Mutating a minibinder against Nocardia pyridoxamine 5'-phosphate oxidase

The target, pyridoxamine 5'-phosphate oxidase from Nocardia: MWIEPNPTDTEPEPVSGESRPTGHRGSVVDLDRAEAMRLLAQAACGRVVFTRDALPAIRPVRHIVRDDRIIVLVRLISRTTDVVCARDRVVVAYEADDLDPHGRSGWAVVVTGPAHPITDPDLIARYEPMLRSGLDRAGDVVVAIEPTIVSGIALRGGY

The starting binder: SLFTPEQEARLDEIERETLRRVARRYLGASFEDLSPERKEIVKFYVLVLILRRYDGDIDAYKRAALRR

Predicted complex (target, then binder):
Amino acid sequence: MWIEPNPTDTEPEPVSGESRPTGHRGSVVDLDRAEAMRLLAQAACGRVVFTRDALPAIRPVRHIVRDDRIIVLVRLISRTTDVVCARDRVVVAYEADDLDPHGRSGWAVVVTGPAHPITDPDLIARYEPMLRSGLDRAGDVVVAIEPTIVSGIALRGGY
Amino acid sequence: SLFTPEQEARLDEIERETLRRVARRYLGASFEDLSPERKEIVKFYVLVLILRRYDGDIDAYKRAALRR
């Protein structure tokens, strides 16, 4: 079972124009889909969040964005059950950010949607070299994530 | 369990309200009318939001939700 906080408790602070107790000024701006996807495309890496063997897993990966899809090199399925389910679409989240260490500026994007392996050999040959990095592990394959829900924020520093 | 049956019932209601709100905002539809895959996507999105906001402390989220 999973639960989101009550809207009163979970809404972003509506604080543009009011002081915060944090000791710095800034505001949080919601990004629309197009801007969130643009920022994601400019970043080189992020984190895939998924379920493996009924447990949460997080994989740091390099990515590219092509044709409104996020392309990564990752292994999402368990070897213990994978013979029947190897081509299944798996719901994942993908997060990338570029946050200032002091939290005054930057952005964060979360995409949620189904992921599936790319099986076209021509696409694999094109994408795989662009995705390789020190983060790779044995058994990783080229995977496309479809961005069904795209959300993002930008932090505007108070200069 | 850390919560009474009454609190669990309230948490279930909050969950339903939350799923409907997210489905409307991002998919323009009632949660109940979504395909099974899209229901799963909405549920996972909400889970990721909670984990992000509460640093993975689900019990802190539940306690905050019940205070409302």
């Amino acid at each position: 079972m999973w639960i989101e906080p009550n809207p009163t408790d979970t809404e972003p602070e509506p604080v543009s124009g009011e002081s915060r107790p944090t000791g710095h000024r800034g505001s949080v701006v919601d990004l629309d889909r197009a801007e969130a996807m643009r920022l994601l495309a400019q970043a080189a890496c992020g984190r895939v969040v998924f379920t493996r063997d009924a447990l949460p897993a997080i994989r740091p990966v390099r990515h590219i964005v092509r044709d409104d899809r996020i392309i990564v090199l990752v292994r999402l399925i368990s070897r213990t059950t994978d013979v029947v389910c190897a081509r299944d679409r798996v719901v994942v989240a993908y997060e990338a950010d570029d946050l200032d260490p002091h939290g005054r500026s930057g952005w964060a994007v979360v995409v949620t949607g189904p992921a599936h392996p790319i099986t076209d050999p021509d696409l694999i040959a094109r994408y795989e070299p662009m995705l390789r990095s020190g983060l790779d592990r044995a058994g990783d394959v080229v995977v496309a994530i479809e961005p069904t829900i795209v959300s993002g924020i930008a932090l505007r520093g108070g200069y | 369990s850390l919560f009474t049956p009454e609190q669990e019932a309230r948490l279930d209601e909050i969950e339903r309200e939350t799923l409907r709100r997210v489905a409307r905002r991002y998919l323009g539809a009632s949660f109940e009318d979504l395909s099974p895959e899209r229901k799963e996507i909405v549920k996972f999105y909400v889970l990721v939001l909670i984990l992000r906001r509460y640093d993975g402390d689900i019990d802190a989220y539940k306690r905050a939700a019940l205070r409302r």

All structures and binding outcomes here are computer predictions, not measurements.

1. R21K with L49M is predicted to strengthen binding. Binder position 21, in helix 1, goes from grazing the target to making no steady contact. In helix 2, L49 had no stable partner, whereas M49 packs against target W2 and V110. The pose shifts, and binder Y45 loses its hydrogen bond to target S151. Methionine's flexible reach may account for the gain, though the mutations are not tested separately. Both enter the working design.

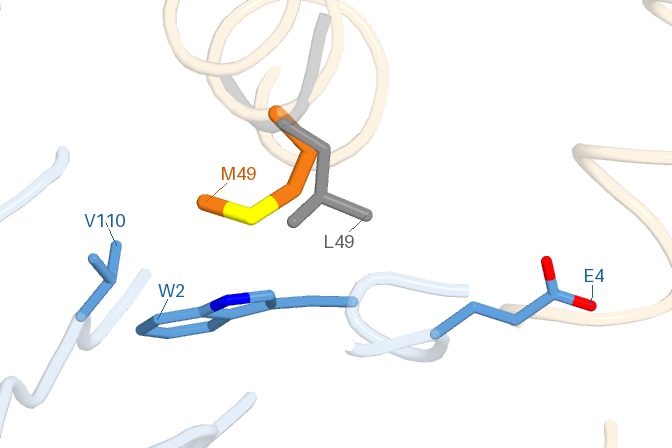
L49M with target W2, E4 and V110, showing the old side chain in gray, the new one in orange and target residues in blue. Here and below, any dashes link polar atoms that lie close in one sampled model; some don't hold up in repeat predictions, and the text doesn't count them.

2. Y26M with A64S scores far below the working design. Binder Y26, in helix 1, lay against target I149 and S151, while A64 in helix 3 only brushed target T10. The variant has no reliable pose. Losing the broad tyrosine ring is the likelier cause, and the pair is dropped.

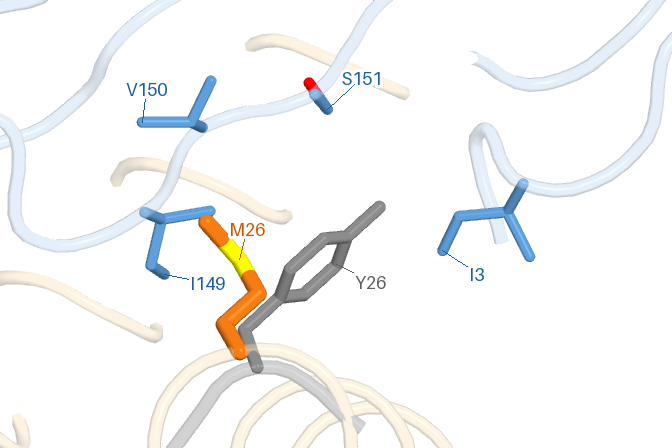
Y26M, overlaid on the earlier pose, with target I3, I149, V150 and S151.

3. With E37Q and F44S, the modelled interface deteriorates sharply. Binder E37 formed a salt bridge with target R89, and F44 covered target V49, V91, V92, A93 and T112. These helix 2 mutations remove a charge pair and put a small polar group over a largely hydrophobic patch. Either could explain why no convincing pose emerges.

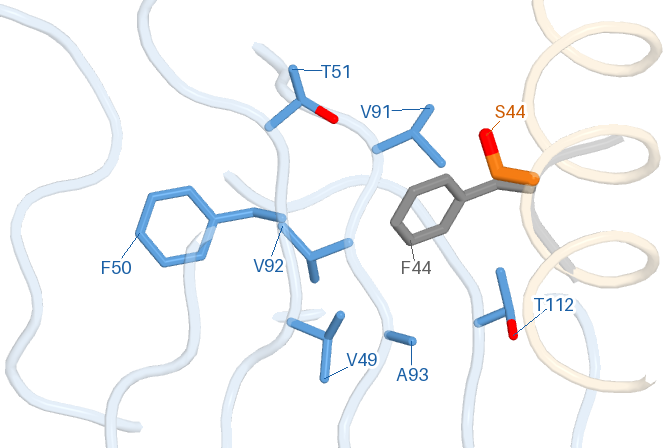
F44S, placed on the earlier pose, with target V49, V91, V92, A93 and T112.

4. E37Q with E40L gives a much poorer predicted binder. The pose changes: binder residue 37 leaves target R89 and P114 for S151, and residue 40 moves from target V91 to V110. Glutamine resembles glutamate in shape but lacks its charge, so the salt bridge may have helped hold helix 2 in place.

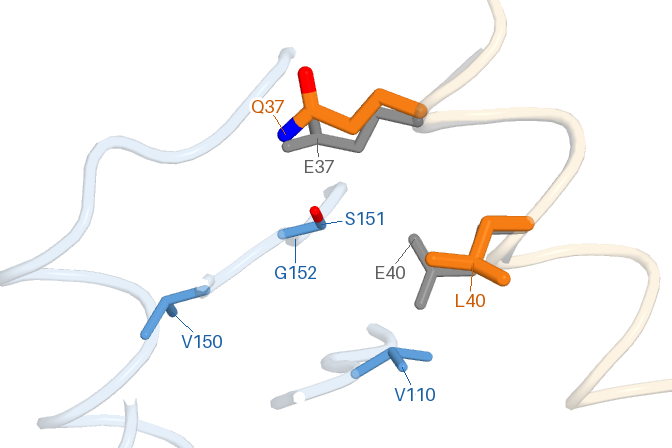
E37Q and E40L, with the old binder laid onto the new pose, near target V110, V150 and S151.

5. Y26E with R67F is predicted to weaken binding. In a shifted pose, binder E26 still touches target I149 but not S151, and F67 loses the arginine's faint contact with target T10. Gains elsewhere, including a hydrogen bond from binder Y61 to the backbone of target I3, do not compensate. A carboxylate is probably a poor partner for the nonpolar I149.

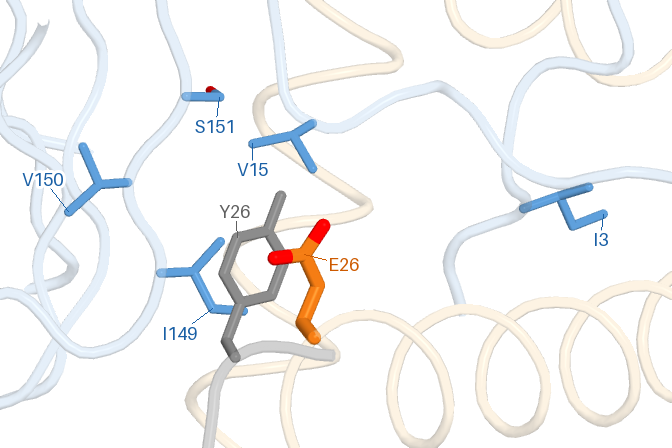
Y26E beside target I3, I149, V150 and S151.

6. The modelled interaction gets much weaker with E37N and R52A. No pose can be assigned with confidence. Asparagine cannot replace binder E37's salt bridge to target R89, and alanine lacks the long side chain that binder R52, in helix 2, laid against target W2. Either loss may matter.

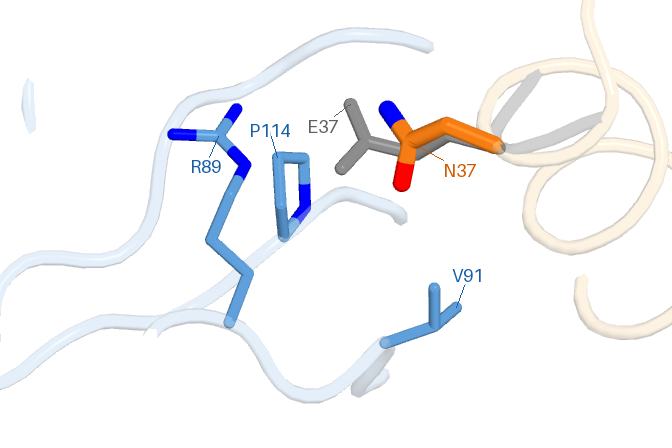
E37N, superposed on the earlier pose, with target R89, V91 and P114.

7. F44V with R53M scores above the working design. Binder V44 keeps only target V91 and T112 from the phenylalanine's wider footprint. Binder R53 merely skimmed target E4 and P7, but M53 packs against target I3. The pose shifts, perhaps because a compact nonpolar residue lets helix 2 settle differently, although the new methionine contact could equally supply the gain. Both are carried forward.

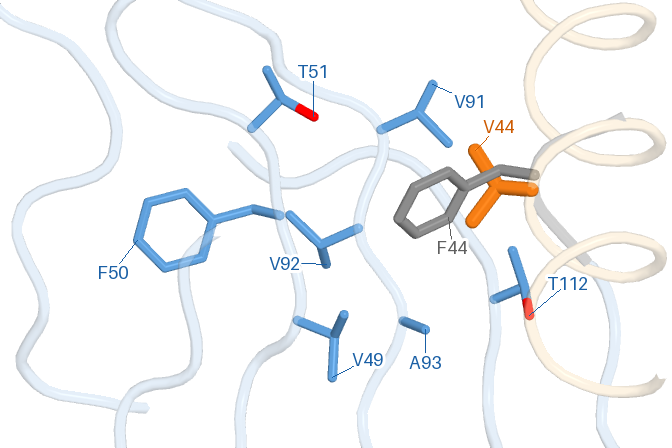
F44V facing target V49, V91, V92, A93 and T112.

8. Y26F with L27H is predicted to weaken binding greatly. Binder F26 rests on target I149 as the tyrosine did, and H27, like the leucine, only grazes target T148 and I149. These contacts do not explain the drop. The missing hydroxyl or the more polar residue at 27 could be responsible.

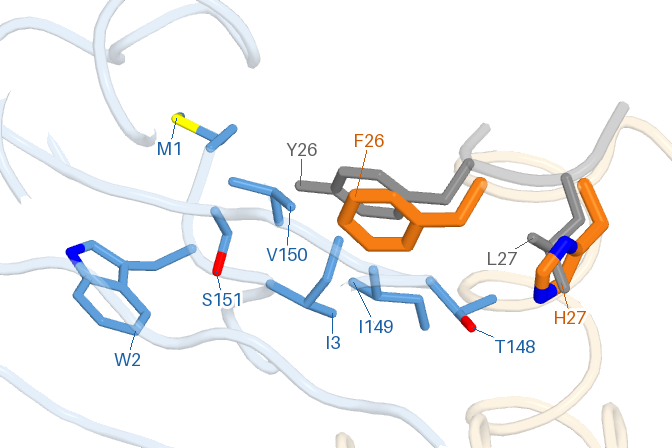
Y26F and L27H near target T148, I149, V150 and S151.

9. V44F with R52S makes a poorer predicted binder. The pose shifts and binder F44 regains target V49, V92 and A93, while S52 loses the arginine's contact with target W2. Wider coverage at 44 is not enough to rescue this pair, so the working design keeps valine and arginine.

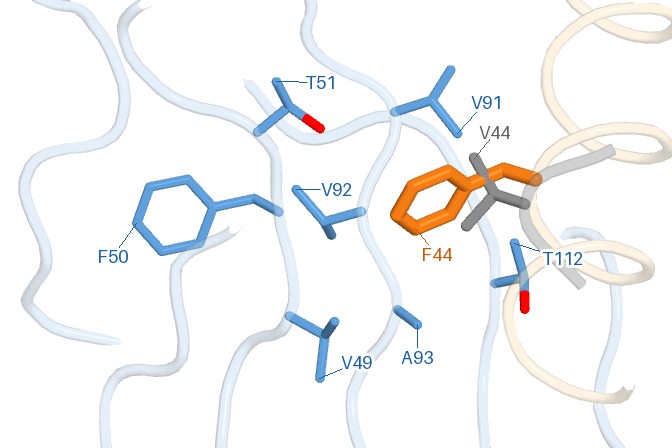
V44F against target V49, V91, V92, A93 and T112.

10. I41A with R52E scores far below the working design. Binder I41, in helix 2, touched target V91, T112, G113, T148 and I149, of which alanine keeps only T148. Binder E52 scarcely reaches target W2, though binder L27 now packs against target T148. Lost packing, the charge reversal or both could be the cause.

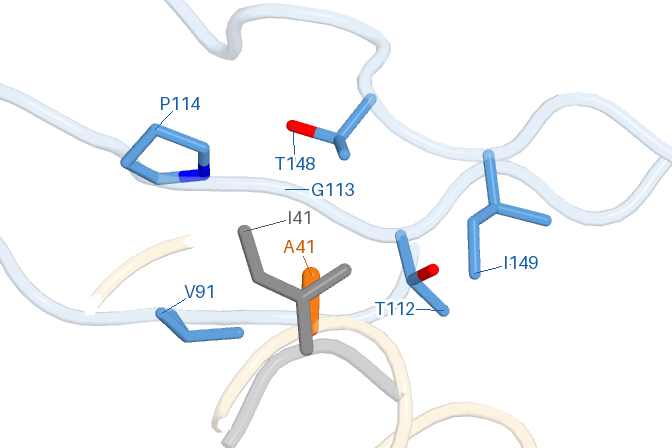
I41A with target V91, T112, G113, T148 and I149.

11. The modelled interface deteriorates with Y26K and M53R. Binder K26 still lies against target I149 in a shifted pose, but restoring arginine at 53 gives up the contact with target I3. Both mutations put a charge where an uncharged side chain met an isoleucine, which plausibly suits neither site.

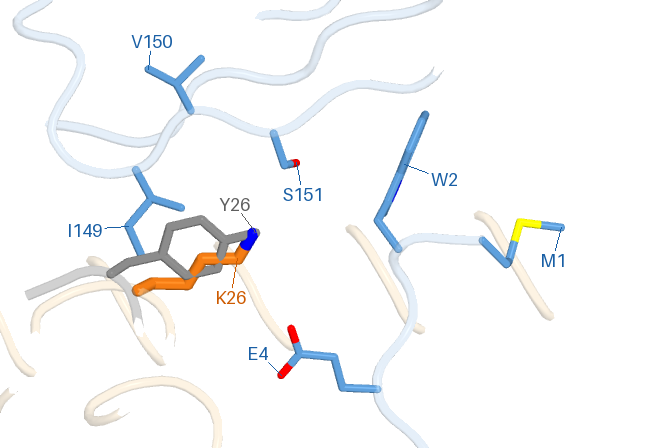
Y26K near target W2, I149, V150 and S151.

12. V44L with R52M is predicted to weaken binding. Binder L44 adds target V92 and A93 to the valine's contacts, and M52 keeps target W2 while adding V110. Extra packing thus accompanies a poorer result, which the contacts leave unexplained. The bulk at 44 or the lost charge at 52 may be costly.

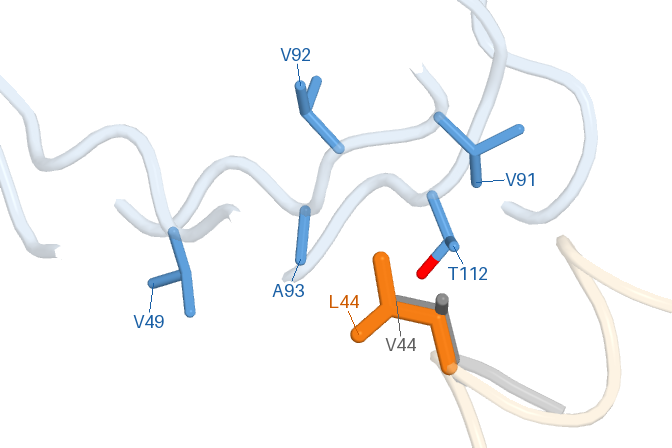
V44L over target V49, V91, V92, A93 and T112.

13. With K21Y and E40K, the modelled interaction gets weaker. Binder position 21 has no steady target contact either way, and K40 touches target V91 just as the glutamate did. The contacts offer no explanation, but a positive charge at 40 may be unwelcome in the region of target R89.

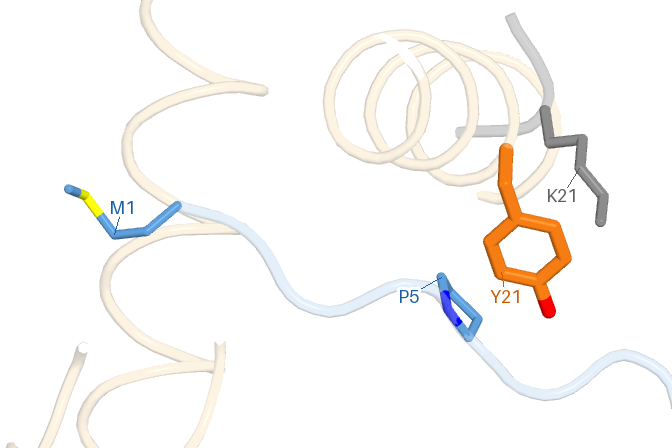
K21Y with target M1 and P5.

14. R25V with Y26V yields a far poorer predicted binder. Binder R25 had rested against target M1, and Y26 against target I149. The variant has no dependable pose. Valines have less reach and are less favorable in a helix, so both packing and the stability of helix 1 may suffer.

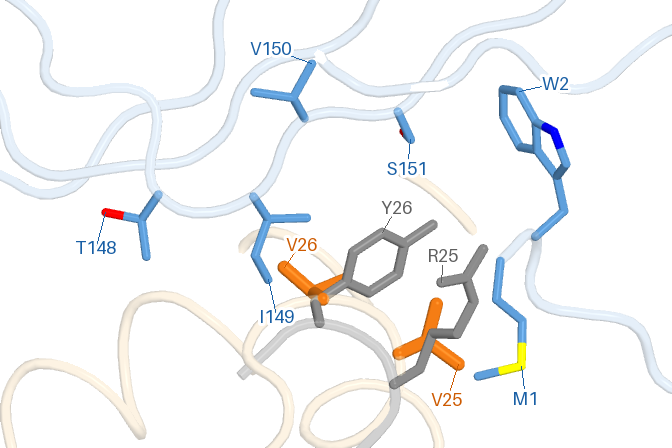
R25V and Y26V, laid onto the earlier pose, with target M1, W2, I149 and S151.

15. E37F with I41A is predicted to weaken binding severely. The model cannot place the binder with confidence. Phenylalanine removes the salt bridge to target R89, while alanine trims the side chain that reached from target V91 to I149. Every variant lacking binder E37 has fared far worse, which casts suspicion on the lost charge.

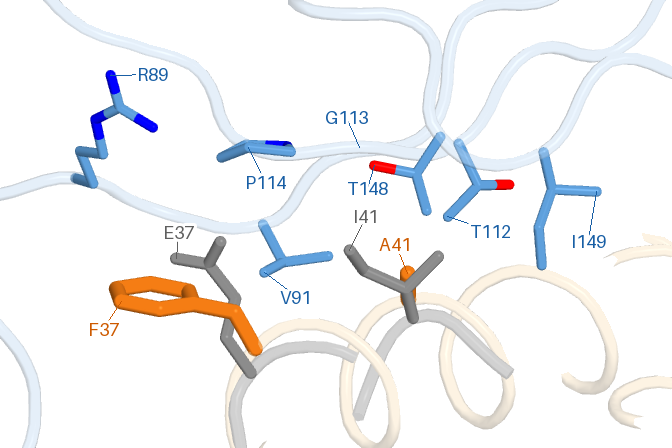
E37F and I41A with target R89, V91, T112, P114 and I149.

16. E40Q with V44Y scores below the working design. Binder Q40 stays on target V91. Y44 spreads across target V49, F50, V91, V92, A93 and T112, and hydrogen bonds to target T51 and the backbone of F50. These additions may fail to repay the cost of fitting a large ring and burying its hydroxyl, or the charge at 40 may be missed.

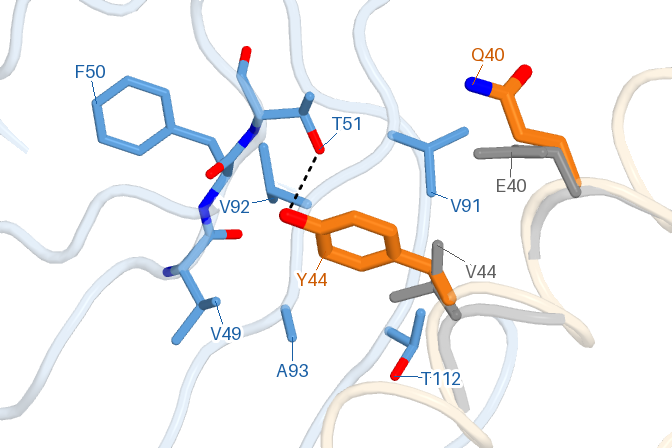
E40Q and V44Y near target V49, F50, T51, V91 and T112.

17. With I41A and L51R, the modelled interface improves. Binder A41 packs against target T112 and T148, and its backbone hydrogen bonds to T112. R51, in helix 2, only brushes target P56, where the leucine had no steady contact. As the pose shifts, binder L27 gains target T148 and I149, binder V42 gains I149, and binder M49 loses target V110. The small alanine may let the helix sit closer, but it fared badly alongside R52E or E37F, so any benefit seems to depend on context. Both mutations are kept.

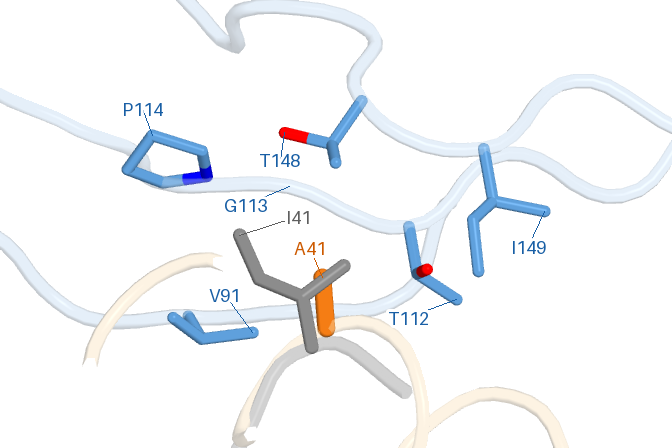
I41A beside target V91, T112, G113, T148 and I149.

The design from step 17 is the best overall, carrying R21K, I41A, F44V, L49M, L51R and R53M. It has a confidently modelled interface and is predicted to bind far better than the starting design.

Its sequence: SLFTPEQEARLDEIERETLRKVARRYLGASFEDLSPERKEAVKVYVLVMIRRMYDGDIDAYKRAALRR

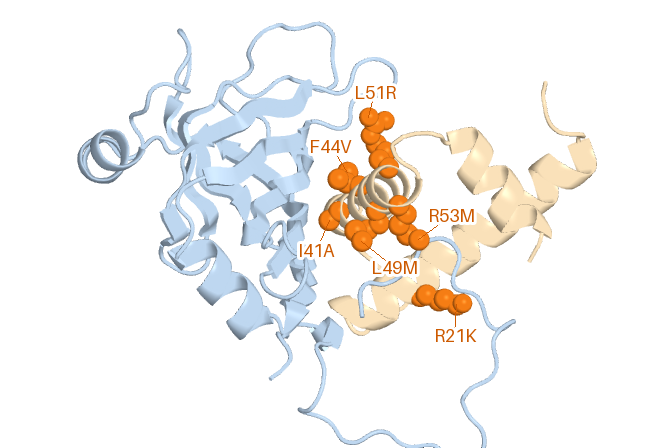
The final complex, with the target in pale blue, the binder in pale orange and side chains that differ from the start as orange spheres.

The predictions favor a helix lying closely across the target's strands at V91, A93, T112 and I149. Compact nonpolar binder residues suit this surface: valine at 44 and, in the final context, alanine at 41. Binder Y26, L27, V42 and Y45 gather around target I149, with Y45 again hydrogen bonding to target S151. Methionine at binder 49 offers flexible packing against target W2. Methionine at 53 also arrives in a favorable step, although its contact with target I3 does not persist in the final model.

Around this core, the predictions favor matched charges: binder E37 with target R89, binder R25 with target D30, and binder R52 with target E95, despite nearby target R47. They disfavor variants that replace binder Y26, E37, E40 or R52, or put serine or a larger side chain at 44. Since every step changes two residues, these preferences are inferred from recurring patterns, and steps 12 and 16 show that more contacts alone need not improve predicted binding.